The target was the UPF0102 protein EYR95_09765, from Cyanophyceae, and the binder a 79-residue minibinder of three helices.

The target sequence: MTKGYSPSHDRHSKAHPSRNTLGTLGEDLVAQWLRGSRVRVLHQRWRCRLGELDIVAGFPATAQQAKILAFVEVKTRSRGNWDDDGRGALSAAKCQRLQKAASLFLSRFPQYAELPCRFDLALVRCQSLPNRGLREPINTKLPDMIAIGQPVIVNHVQLTLQEYLVSILD

The starting binder: SESEELKAQLKEVEELFPKVDKALREARKKNPDKAEAFDAIEKQLSSMREEVAGGVTSSEAINIGIQLEMILNKLEGAI

The site on the target brought together the end of a helix, from W33 to S37, with R38 just beyond it, and strand residues including F59, Y164 and V166. Two loop segments, T62 to Q65 and M145 to Q150, completed it. All structures and outcomes here were predicted in silico, and none was measured. Each step was built on and compared with the best design so far, called the reference.

The first step made the substitution N63Q in the binder's third helix, and the complex was predicted to form more readily. Both asparagine and glutamine rested against target V166, so no new partner explained the gain. Glutamine carries the same amide one methylene further out, and the extra reach may have given a better fit to that strand. N63Q was carried forward.

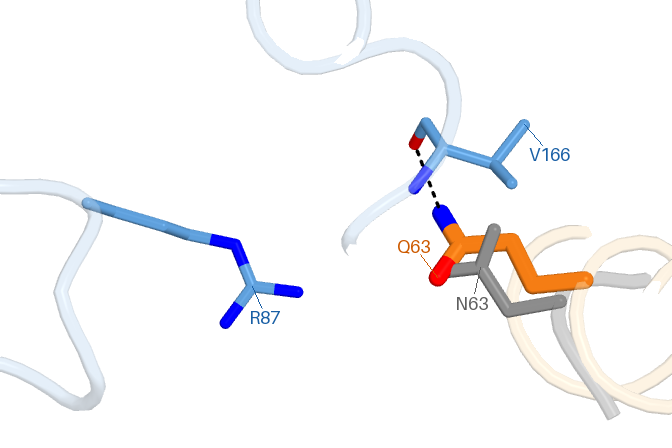
N63Q beside target R87 and V166, with the old side chain in gray, the new one in orange and target residues in blue. In every panel, a dashed line is a polar contact in that particular model; the text follows the consensus of the predictions, so the two can differ.

With A37L and F38R installed in the second helix, the design was modelled as a far inferior binder. Both original residues had lain against target M145, and the variant could not be placed reliably on the target. A charged arginine is a poor replacement for an aromatic ring next to methionine, and leucine may have added crowding, but the two effects could not be separated. Neither substitution was kept.

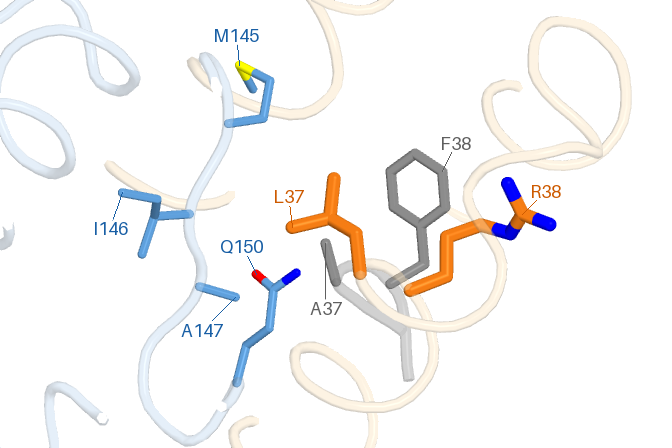
A37L and F38R with target M145, I146, A147 and Q150.

Per the model, A37P on its own sharply lowered affinity for the target. The alanine had touched target M145, whereas the proline variant had no dependable binding orientation. Proline lacks the backbone NH used in helical hydrogen bonding, so it may have disturbed the early part of the second helix more than this particular design could tolerate. The reference was unchanged.

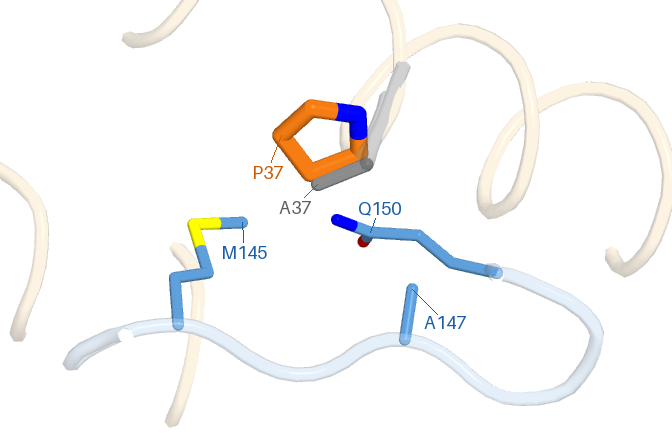
A37P near target M145, A147 and Q150.

With Q67S in the third helix, the binder was predicted to fall far short of the reference. The glutamine had formed a hydrogen bond to the backbone of target Y164, and with serine no convincing complex emerged. Serine was probably too short either to reach that backbone or to fill the space glutamine had occupied. The substitution was dropped.

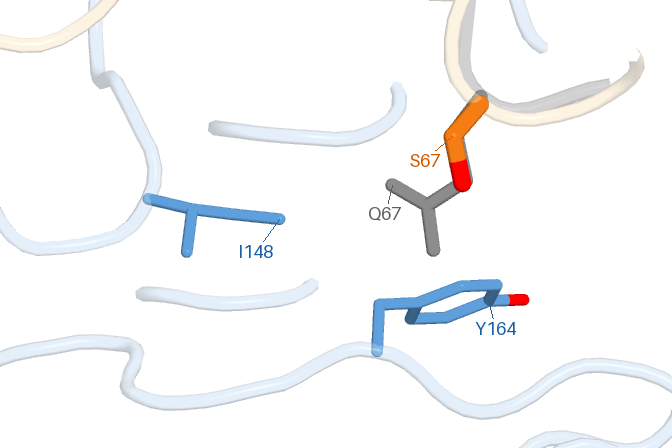
Q67S alongside target I148 and Y164.

When the binder took N73F and K74R together, further along the third helix, its complex was expected to form much less readily. Binder N73 had sat against target S37 and R38. Binder K74 had lain along target G36 and M145, hydrogen bonding to S37 and to the backbones of W33 and I146. Two bulkier groups may have been hard to accommodate where the target's helix met its loop, though there was no trustworthy geometry to confirm it. Both were discarded.

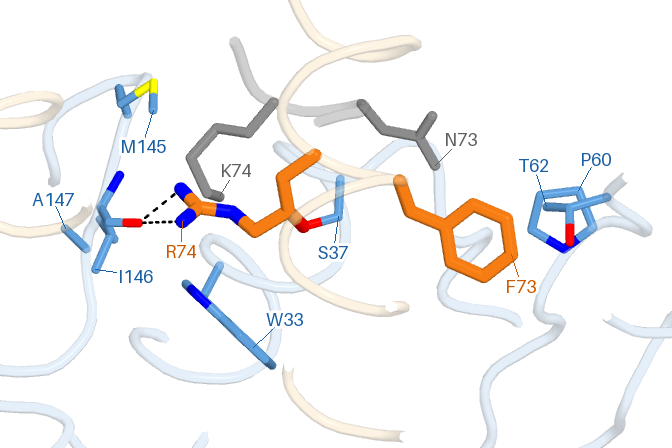
N73F and K74R among target residues including W33, S37, M145 and I146.

N73M alone gave what the model judged a much poorer binder. The asparagine's contacts with target S37 and R38 gave way to an uncertain placement of the whole chain, and the reference stood. A change at 73 was thus enough to do the damage with the lysine intact. Since methionine and phenylalanine are both larger and less polar than asparagine, this polar edge of the site plausibly preferred a compact amide.

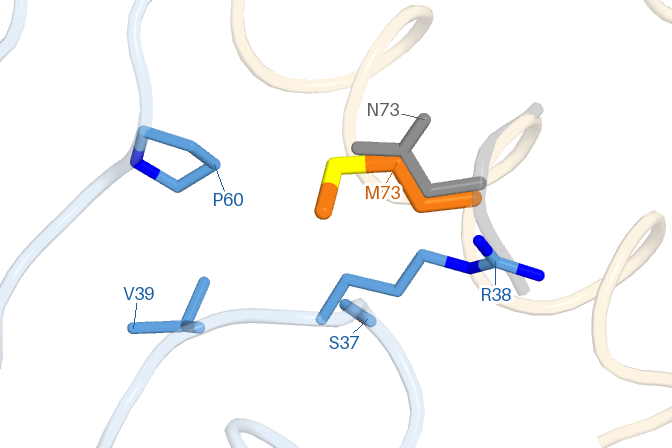
N73M laid onto the earlier design's pose, with target S37, R38, V39 and P60.

The pair A37R and K74Y lowered the computed affinity. The new arginine stayed against target M145 and formed a salt bridge with D144, while the tyrosine leaned on target S37 and made none of the lysine's hydrogen bonds. The binder also shifted: its F38 left target M145, its A40 left Q150, and its I41 moved from A147 to M145. Binder Q63 and I66 picked up target E163 and W33, respectively. The new contacts apparently did not repay those lost, and the pair was set aside without either being singled out as the cause.

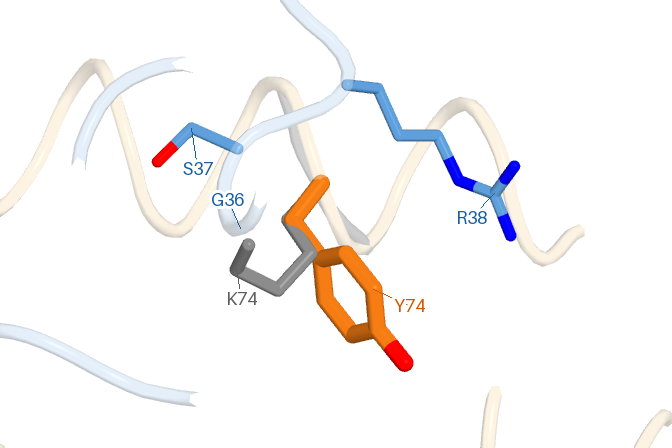
K74Y with the old binder laid onto the new pose, showing target G36, S37 and R38.

Carrying L16Q in the first helix and G77W near the end of the third, the binder badly underperformed the reference in the prediction. The leucine had contacted target Q64, and the glycine had only grazed target R38. No reliable complex was obtained. Losing a nonpolar side chain, forcing an indole into a space that had held no side chain, or both could have been responsible, and neither substitution was retained.

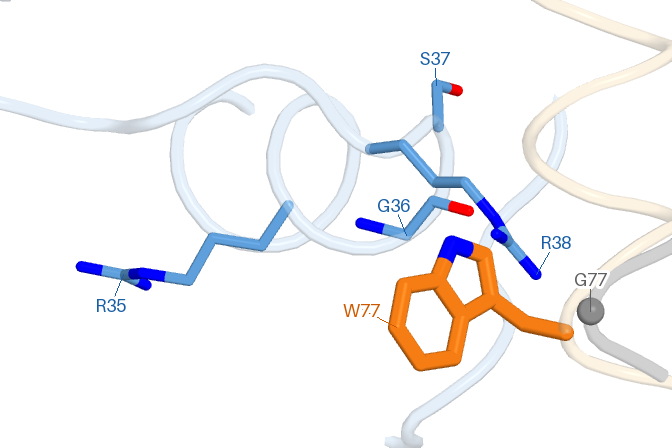
G77W superposed on the earlier design's pose, next to target R35, G36, S37 and R38.

Once the binder received E36A in the second helix and K74Q in the third, the complex was predicted to form far more readily. Binder residue 36 merely brushed target Q150 before and after. The glutamine at 74 stayed against target G36 and M145 and kept the hydrogen bond to the I146 backbone, but gave up those to W33 and S37. The contacts alone therefore did not explain so large a gain. A neutral amide may have been cheaper to bury than a charged lysine, and alanine may have steadied the second helix, but neither was tried alone. Both entered the reference.

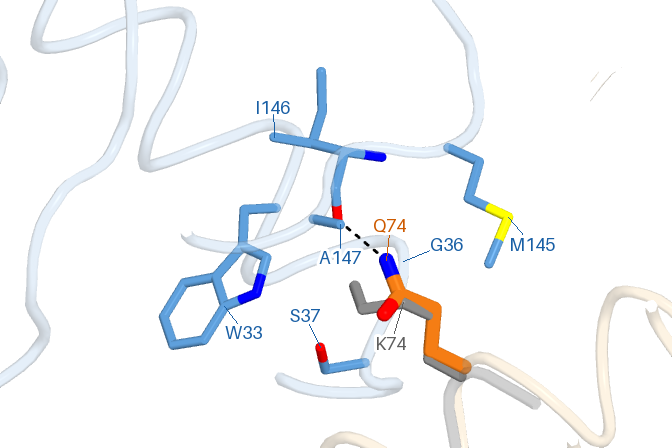
K74Q with target W33, G36, S37, M145, I146 and A147.

With A37P installed on this new reference, the design came out as a roughly equivalent binder in the model. Proline kept the alanine's contact with target M145 and also reached Q150, while binder K34 lost touch with M145. The same substitution had been very damaging earlier, so its cost depended on the background. Proline is often tolerated near the start of a helix, and E36A and K74Q may have left enough margin to absorb it. The alanine stayed.

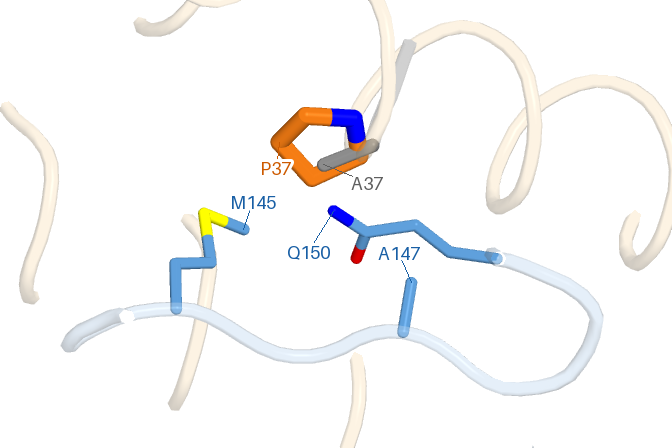
A37P with target M145, A147 and Q150.

According to the model, Q63F and E76D, both in the third helix, greatly reduced affinity. The phenylalanine still lay on target V166, and the shorter acid at 76 lost a marginal contact with target R38. Other losses appeared elsewhere: binder I66 came off target V166, binder K34 came off target M145, and binder Q67 lost its hydrogen bond to the Y164 backbone. A rigid ring at 63 might have levered the helix away from the strand, although aspartate also favors helices less than glutamate does. The pair was rejected.

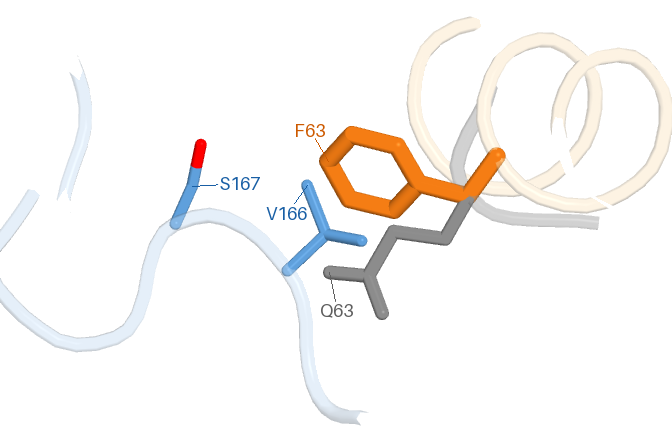
Q63F beside target V166 and S167.

With E5K in the first helix and Q67L in the third, the binder was computed to outperform the reference. Binder residue 5 made no lasting contact with the target in either form. At 67, the backbone hydrogen bond was exchanged for packing against target W33 and Y164, aromatic residues well suited to leucine. That made Q67L the likelier contributor, though an indirect effect of the charge reversal could not be excluded. Taken with the serine result, it suggested that filling this space mattered more than polarity. Both substitutions were carried forward.

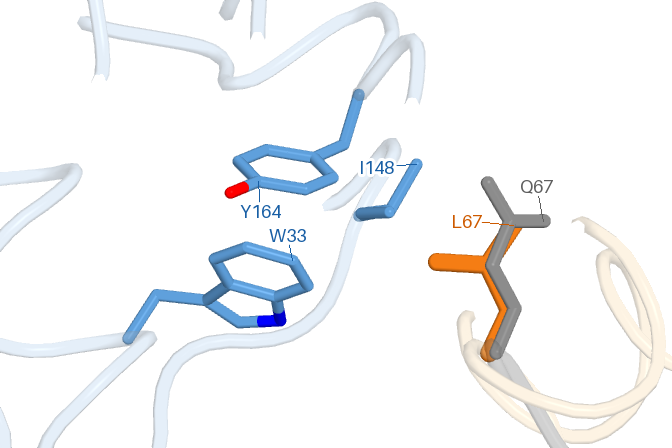
Q67L with target W33, I148 and Y164.

After E12T in the first helix and K34F in the following loop, the complex was expected to form about as readily as before. Threonine remained against target Q64 without the glutamate's hydrogen bond, and phenylalanine took over the lysine's contact with target M145. Both positions seemed tolerant, unless a loss at one had cancelled a gain at the other. The reference was left as it was.

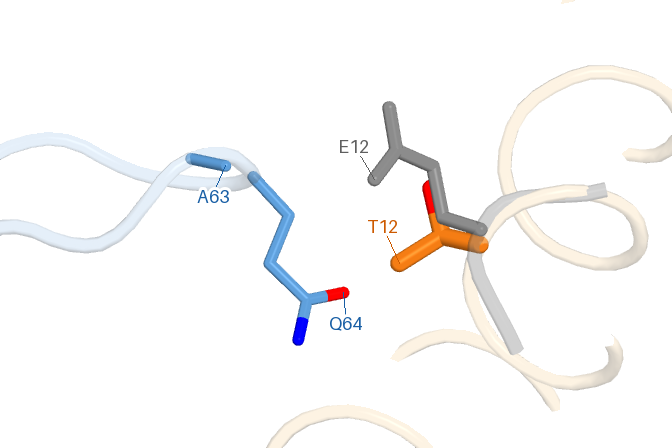
E12T near target A63 and Q64.

Installing I41F and Q44E in the second helix produced a binder of much the same predicted strength. The phenylalanine kept the isoleucine's contact with target A147 and added M145, while glutamate lay against target I148 as the similarly shaped glutamine had. Binder Q74 also settled against target G36 and gained a hydrogen bond to S37. The added contacts brought no evident benefit, perhaps being offset by a charge beside a nonpolar residue, and neither substitution was adopted.

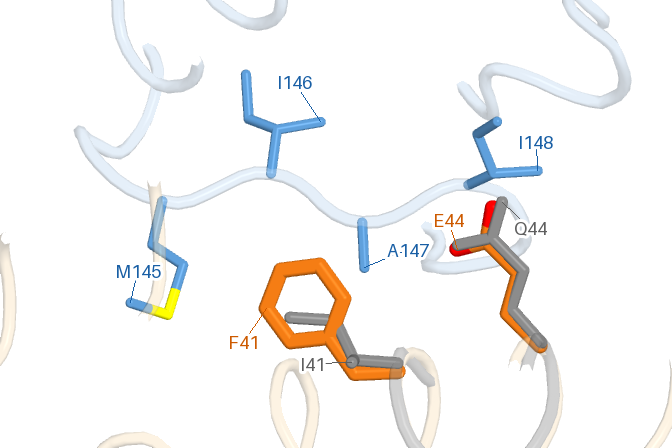
I41F and Q44E along target M145, I146, A147 and I148.

Per the model, E76F near the end of the third helix left affinity essentially unaltered. The glutamate had only skimmed target R38, and the phenylalanine found no stable partner. Binder E12 meanwhile lost its packing against target Q64. Position 76 was probably too peripheral for a hydrophobic ring to bury anything useful, and the glutamate remained.

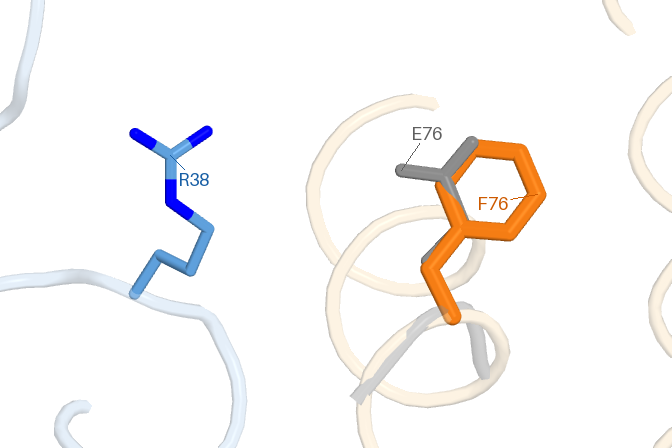
E76F and target R38.

The best design overall carried E5K, E36A, N63Q, Q67L and K74Q. It was predicted to bind far better than the starting design, and its interface was modelled with confidence.

Its sequence: SESEKLKAQLKEVEELFPKVDKALREARKKNPDKAAAFDAIEKQLSSMREEVAGGVTSSEAIQIGILLEMILNQLEGAI

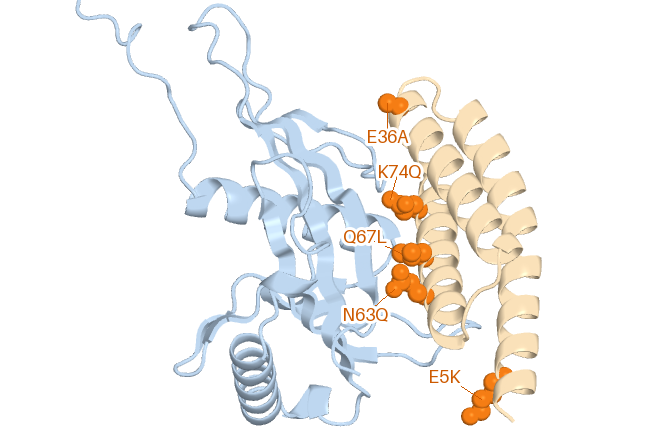
The whole final complex, with the target in pale blue, the binder in pale orange and the side chains that differ from the start as orange spheres.

Against this target, the predictions favored a third helix with a nonpolar center and neutral amides on either side. Binder L67 covered target W33 and Y164, binder M70 met W33, S37 and F59, and binder I66 met Q65 and V166. Around them, binder Q63, N73 and Q74 hydrogen bonded to the target backbone at V166, S37 and I146, respectively. On the second helix, small A37 and A40 and larger hydrophobic F38 and I41 lined the target loop from M145 to Q150, while Q9, E12 and L16 of the first helix held target Q64.

The predictions disfavored a short polar residue at binder position 67 and a larger nonpolar one at 73, and proline at 37 was neutral at best. With less certainty, because the substitutions came in pairs, they also argued against aromatic bulk at 63, 74 or 77, arginine at 38 or 74, and a polar residue at 16. Side chains that suited the local space and polarity appeared to count for more than simply adding contacts.